Side-chain substitutions in a nanobody against a DUF4115 domain

The starting design is a 120-residue nanobody that the model cannot place with confidence anywhere on its target, a DUF4115 domain-containing protein from Chromobacteriaceae. All structures and changes in binding described here come from computation, not experiment.

Target, possibly one domain of the protein: MADAASGHIQLNAQQAAWISVIDATGKKLQYGTLEAGSSKELTGTPPFQLKIGNAAQVQLSFNGQPVALTDKIRGTTAKIELK

Starting nanobody: QVQLQESGGGLVQPGGSLRLSCAASGSSIIFDVWGWYRQAPGKQREQVATIFEDGDAEYADSVKGRFTISRDNAKNTVYLQMNSLKPEDTAVYYCNAVSFGGSDDYLGSWGQGTQVTVSS

In silico complex, binder last:
Amino acid sequence: MADAASGHIQLNAQQAAWISVIDATGKKLQYGTLEAGSSKELTGTPPFQLKIGNAAQVQLSFNGQPVALTDKIRGTTAKIELK
Amino acid sequence: QVQLQESGGGLVQPGGSLRLSCAASGSSIIFDVWGWYRQAPGKQREQVATIFEDGDAEYADSVKGRFTISRDNAKNTVYLQMNSLKPEDTAVYYCNAVSFGGSDDYLGSWGQGTQVTVSS
Repeated sequence: MADAASGHIQLNAQQAAWISVIDATGKKLQYGTLEAGSSKELTGTPPFQLKIGNAAQVQLSFNGQPVALTDKIRGTTAKIELK
Repeated sequence: QVQLQESGGGLVQPGGSLRLSCAASGSSIIFDVWGWYRQAPGKQREQVATIFEDGDAEYADSVKGRFTISRDNAKNTVYLQMNSLKPEDTAVYYCNAVSFGGSDDYLGSWGQGTQVTVSS
């Protein structure tokens, strides 16, 4: 079993948002809509590739640290890699 | 109320090609994310290809290099070009369309599916 550092992702959706989170092994940790008012915690192998629809309504934390999405938003969607 | 209709499925020999289409009706909204999913008998539905509003696409590893997703916003339609088809591609293919507007009309609409059968 690989002992590479795991990454922990927290997502909080204020409104419904479509979210893709794929880890380094290609596993889809999240792939679909989070409902308004819901949250999700994910654990996987960094780096992670994230695409977040309705990103202004989503709060993202990585390993306990808030990640700003506002400068990553193009249209309504943010794309970000977490390492 | 959004309705999605898939078409283009059929029976094809291994190595063959098919082009699937999915058209949306009942909505004036341009969708943000389109997807193709498939479900073979006795298996869970799996993602095949996804296309975003900026044209970026994601594929399942099993279809990379063989399948291409594209969209035509003027026709409110998504396509899946399937080349080099294999027996393991046999499944019912579903399209899905999502809008980020928060309305029930925009979230999680699914089509009825179209059968693709690849047999030697």

Numbering runs sequentially along each chain and follows no antibody scheme. Residues belong to the nanobody unless marked as the target's. Each variant is built from and compared with the current lead, the best design so far, which at first is the starting design.

Q: What happens with F52L and D54E, both in CDR2?

A: The variant ranks lower. Leucine replaces an aromatic ring and glutamate lengthens an acid, but neither design has a reliable pose, so contacts cannot explain the difference.

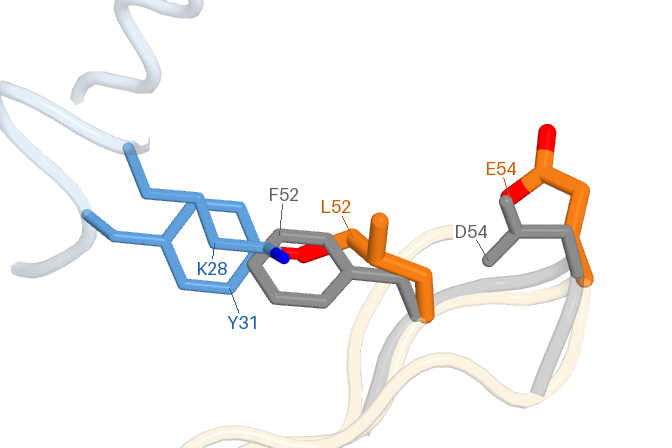
F52L and D54E near target K28 and Y31, with the old binder laid onto the new pose; close-ups show old side chains in gray, new ones in orange and target residues in blue. In every panel, a dashed line is a polar contact in that particular model; the text counts only contacts that most of the models share.

Q: How does V33R, in CDR1, fare?

A: It is less likely to bind, by the model. A small hydrophobic side chain becomes long and positively charged. The placement remains uncertain, so no particular contact can be blamed.

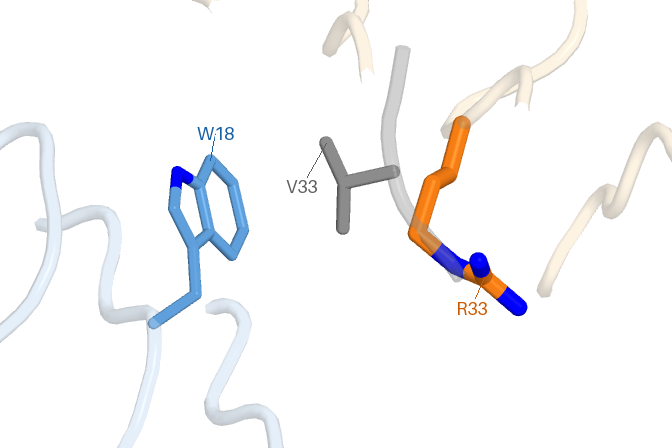
V33R with target W18.

Q: What follows from E58D in CDR2 with G108S in CDR3?

A: The variant ranks higher and becomes the current lead. There is now a credible pose, in which D58 forms a salt bridge with K51 on a target strand, while S108 has no lasting partner. The shorter acid may suit that lysine, though serine could also help by restricting a flexible loop.

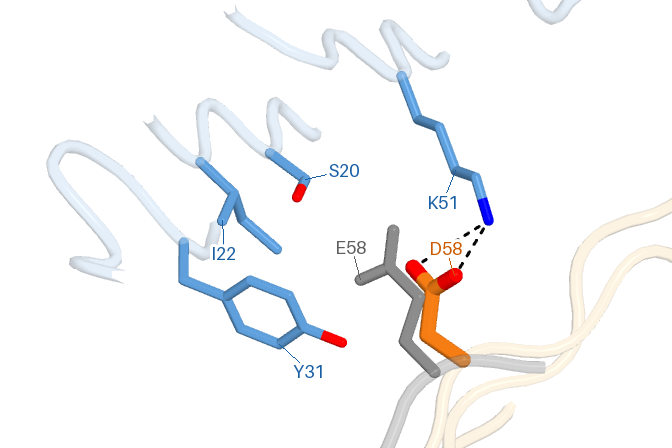
E58D with target S20, I22, Y31 and K51.

Q: What do T50R and F52W do in CDR2?

A: They bring a large predicted loss. In the current lead, T50 rests against target W18 and hydrogen-bonds to target Y31, while F52 lies against target W18 and K51. The variant cannot be placed reliably. Both replacements are bulkier and may crowd these strand residues, and arginine adds positive charge near a lysine.

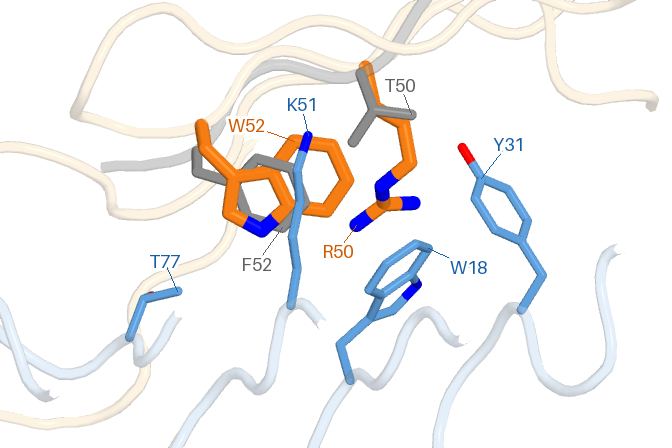
T50R and F52W with target W18, Y31, K51 and T77.

Q: And D32N in CDR1 with D104L in CDR3?

A: The modelled interaction gets stronger, and both substitutions are carried forward. D32 only grazes T76 in a target loop, whereas N32 hydrogen-bonds to it. Position 104 has no consistent contact before or after. Asparagine can donate a hydrogen bond as well as accept one, which may help, but the two substitutions cannot be credited separately.

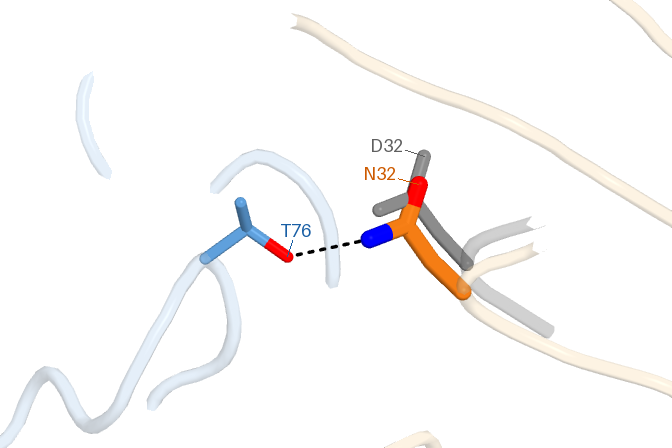
D32N with target T76.

Q: What is the effect of S99Y in CDR3?

A: It gives a predicted gain and joins the current lead. Neither serine nor tyrosine keeps in touch with the target, so contacts do not explain this. The ring might support the shape of CDR3.

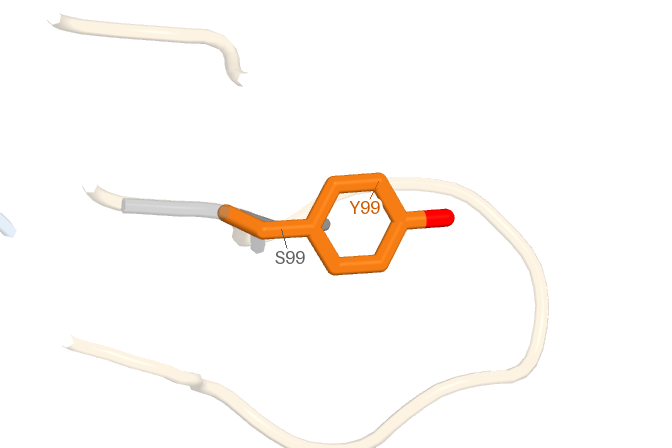
S99Y, with no target residue near enough to draw.

Q: How does N32D in CDR1 with D56L in CDR2 compare?

A: This variant is far less likely to bind, by the model, and has no dependable pose. It gives up the N32 hydrogen bond to target T76 and the salt bridges from D56 to target K51 and K79. Leucine cannot balance those charges, a plausible cause, although the reversal at position 32 may contribute.

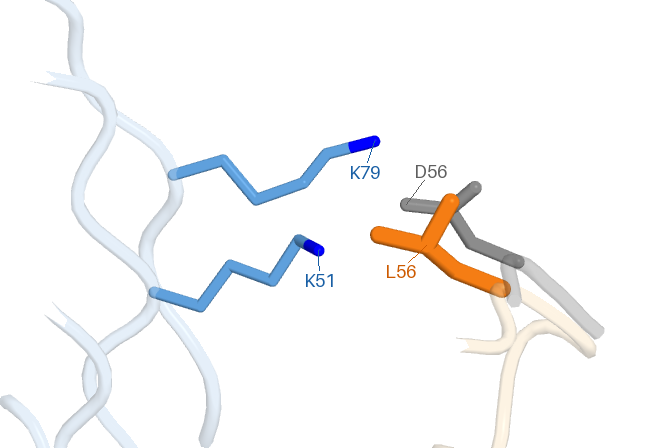
D56L with target K51 and K79.

Q: What comes of T50L in CDR2 with Y106W in CDR3?

A: The pair ranks much lower, and the placement becomes uncertain. Leucine lacks the hydroxyl that T50 can offer target Y31. Y106 lies against target A16, A17 and T33 and hydrogen-bonds to that threonine, a fit the larger tryptophan may not reproduce. Either substitution could be responsible.

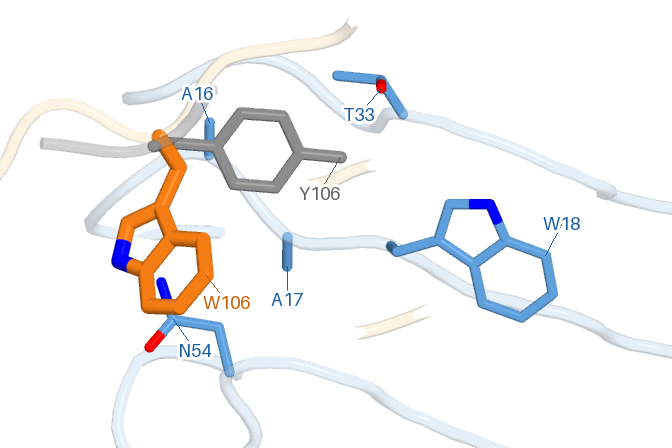
Y106W with target A16, A17, W18, T33 and N54, the variant laid onto the earlier design's pose.

Q: What does D56P, in CDR2, do alone?

A: The modelled interaction gets much weaker. Proline only brushes target K51, and the salt bridges to target K51 and K79 disappear. T50 shifts its packing from target W18 to Y31, framework Q47 leaves target K28, and E53 loses a hydrogen bond to target T76. Position 56 clearly matters in the model, though proline may disturb the backbone as well as remove the charge.

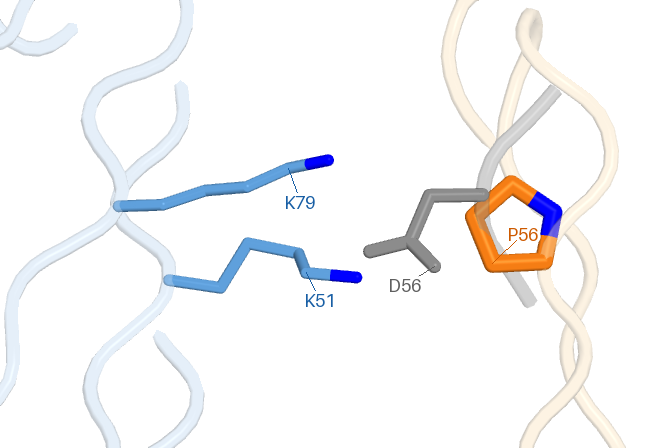
D56P with target K51 and K79.

Q: What about E53D and D56L together in CDR2?

A: The predicted loss is large. E53 hydrogen-bonds to target T76, including its backbone, but the shorter D53 holds no contact. L56 merely skims target K51. D58 trades target K51 for a salt bridge with target K28 and a hydrogen bond to target Y31, which apparently does not make up for the other changes.

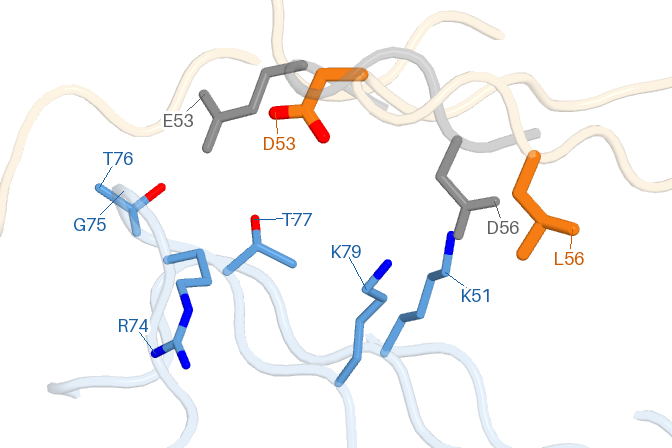
E53D and D56L with target K51, K79 and the R74 to T77 stretch.

Q: Where does E53D in CDR2 with Y99D in CDR3 rank?

A: It ranks below the current lead. D53 again misses target T76, and N32 also loses its hydrogen bond there. Position 99 stays clear of the target. Aspartate probably lacks the reach needed at 53, but removing the previously helpful Y99 may also count.

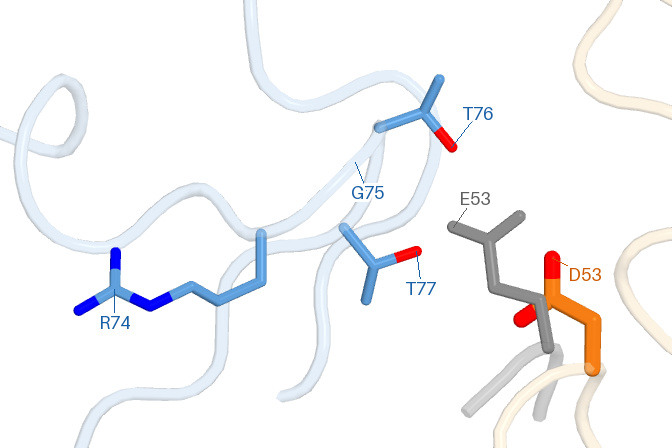
E53D with target R74, G75, T76 and T77.

Q: What results from D54F in CDR2 with Y106S in CDR3?

A: Binding is far less likely, by the model. F54 gives up the D54 salt bridge with target K79 and settles against target R74 and G75. S106 makes only glancing contact with target A16 and N54, and V98 comes away from target W18. The new packing seems a poor exchange for a charge pair and the tyrosine ring, whose separate costs are unknown.

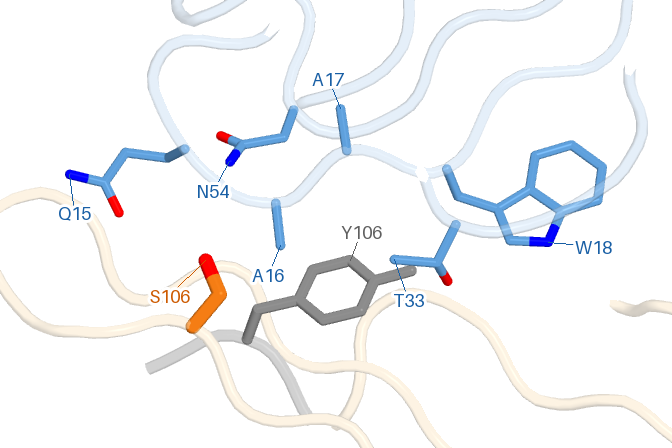
Y106S with target Q15, A16, A17, W18, T33 and N54.

Q: How do V98D and G101K, both in CDR3, turn out?

A: The ranking is essentially unchanged, and the current lead stays. D98 keeps valine's contact with target W18 and adds a hydrogen bond to target T33. K101 loses glycine's faint touch on target T76. Elsewhere, N32 and E53 gain hydrogen bonds to target T77, while F100 leaves target G53 and D58 leaves target K51. These changes may offset one another.

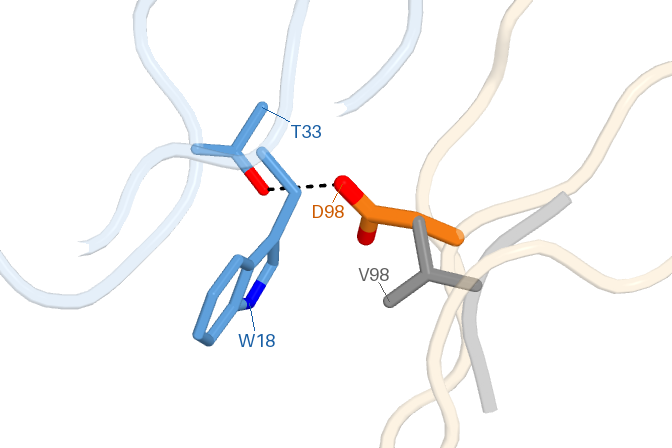
V98D with target W18 and T33.

Q: What happens with D58T in CDR2 and S108A in CDR3?

A: The variant drops far down the ranking. T58 packs against and hydrogen-bonds to target Y31 but cannot replace the salt bridge with target K51. A108 loses serine's marginal contact with target T33, and E53 and V98 lose contacts with target T76 and W18, respectively. The missing acid is a reasonable suspect, though it is not tested alone.

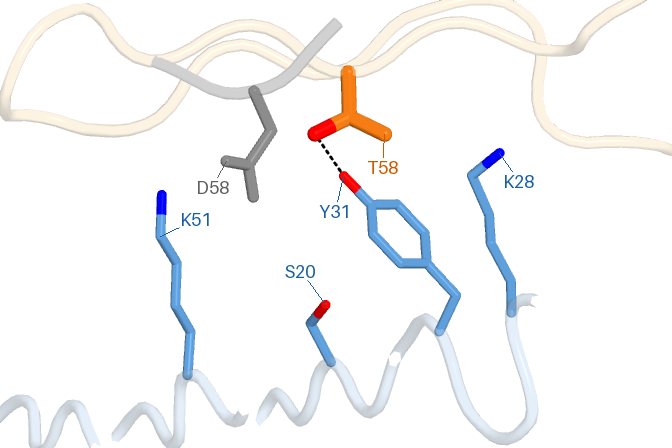
D58T with target S20, K28, Y31 and K51.

Q: And D56L in CDR2 with S108D in CDR3?

A: The result is a large predicted loss. The nanobody shifts, leaving L56 against target Y31 instead of an acid paired with target K51 and K79. D108 makes new hydrogen bonds to target T76 and T77, but Q47 loses target K28 and Y31. Every variant with D56L fares much worse whatever accompanies it, which suggests that the charge at 56 helps anchor the pose.

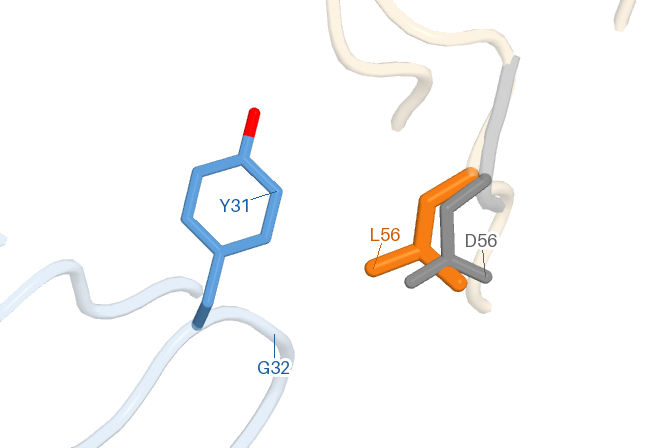
D56L with target Y31 and G32, the old binder laid onto the new pose.

Q: What does A57T do in CDR2?

A: The variant is more likely to bind, by the model, and becomes the current lead. Neither residue at 57 engages the target consistently. Next door, D58 gains packing and a hydrogen bond with target Y31 while losing its bridge to target K51, and N32 loses its bond to target T76. Similar shifts occur in lower-ranked variants, so they do not explain the gain. The branched threonine may steady the local backbone.

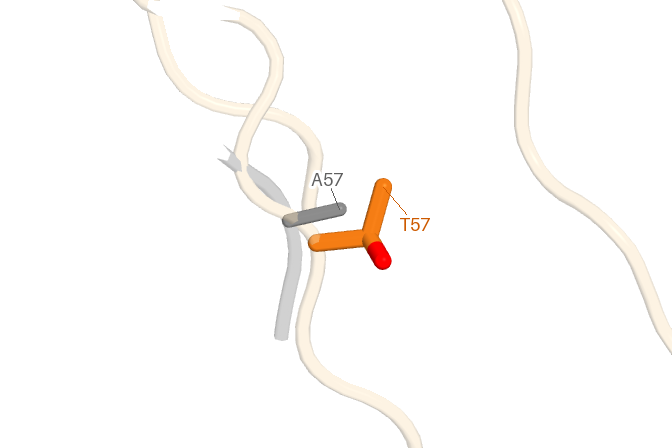
A57T, with no target residue near enough to draw.

Q: How does V33I in CDR1 with Y106G in CDR3 fare?

A: The modelled interaction becomes far weaker. I33 keeps valine's contact with target W18, but G106 retains only a trace of contact with target A16. V98, F100 and L104 also lose their packing against target W18, T76 and Q15, respectively. Removing the tyrosine probably unsettles CDR3, though isoleucine may play a part.

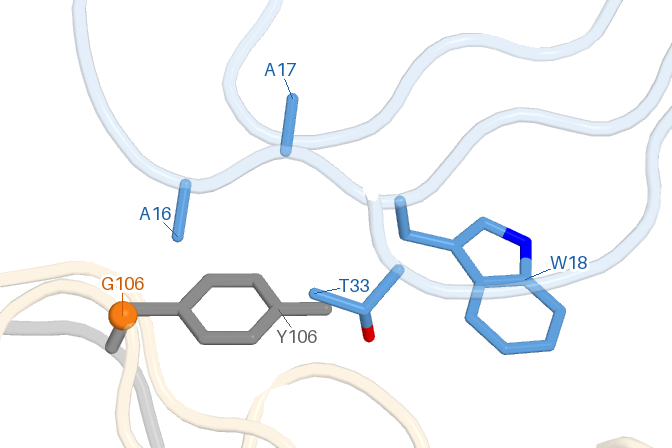
Y106G with target A16, A17, W18 and T33.

Q: What follows from E53D in CDR2 with S108G in CDR3?

A: The variant ranks lower. E53 hydrogen-bonds to target T76 and T77, and D53 holds neither. G108 gives up a slight contact with target T33. The recurring loss of contact with aspartate points to side-chain length, although E53D never appears alone.

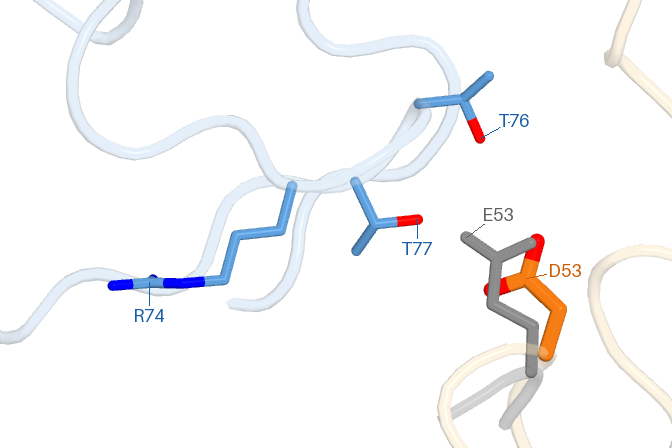
E53D with target R74, T76 and T77.

Q: What is the effect of Y106Q in CDR3?

A: By itself it causes a large predicted loss. Glutamine still touches target A16 and T33 and keeps the hydrogen bond to that threonine. However, the contact with target A17 goes, and L104 leaves target Q15. A hydrogen bond is apparently not enough here, and the broad, rigid ring seems to matter.

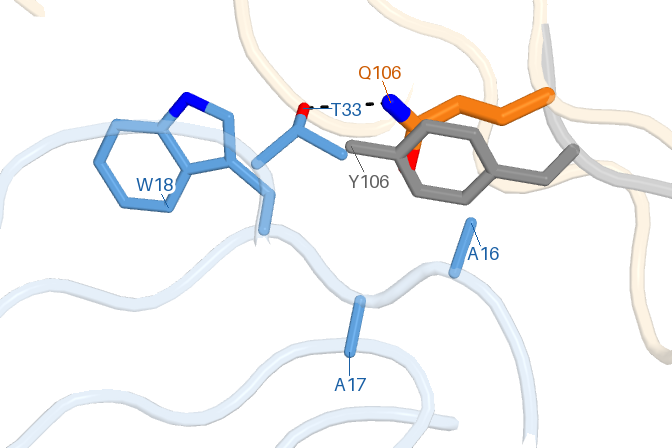
Y106Q with target A16, A17, W18 and T33.

The best design overall carries D32N, A57T, E58D, S99Y, D104L and G108S. It ranks far above the start, and its interface is predicted with confidence.

Final nanobody: QVQLQESGGGLVQPGGSLRLSCAASGSSIIFNVWGWYRQAPGKQREQVATIFEDGDTDYADSVKGRFTISRDNAKNTVYLQMNSLKPEDTAVYYCNAVYFGGSLDYLSSWGQGTQVTVSS

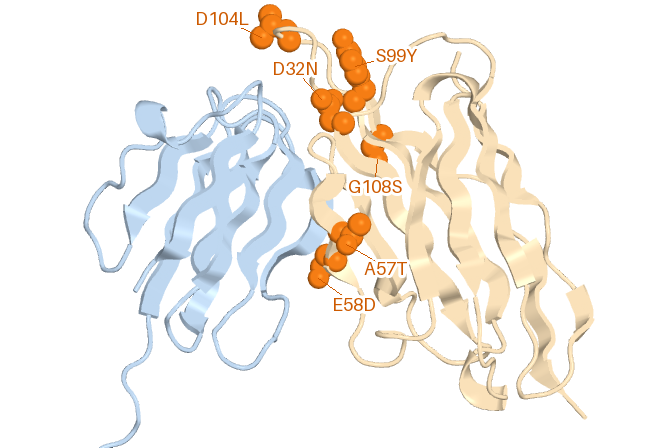
The whole final complex, with the target in pale blue, the binder in pale orange and side chains that differ from the start as orange spheres.

The predictions favor an acidic CDR2 facing the target's lysines. D56 bridges target K51 and K79, D54 pairs with target K79, and D58 pairs with target K28 while also contacting target Y31. At position 53, glutamate has the length to reach target T76 and T77.

They also favor well-fitted packing around target W18, supplied by V33, T50, F52, V98 and F100, with the last also covering target G53, N54 and T76. Polar side chains at Q47 and T50 hydrogen-bond to target Y31. Position 106 appears to need tyrosine's size and shape against target A16, A17 and T33, with L104 nearby against target Q15. T57 and Y99 improve the prediction without direct contact and are worth keeping.

The clearest things to avoid, by the model, are replacing D56 with leucine or proline and replacing Y106. Evidence from paired substitutions also argues against removing the acids at 54 and 58, shortening E53, or enlarging T50 and F52, and arginine at 33 ranks lower in the starting design. New hydrogen bonds or packing elsewhere do not rescue any variant that gives up D56 or Y106.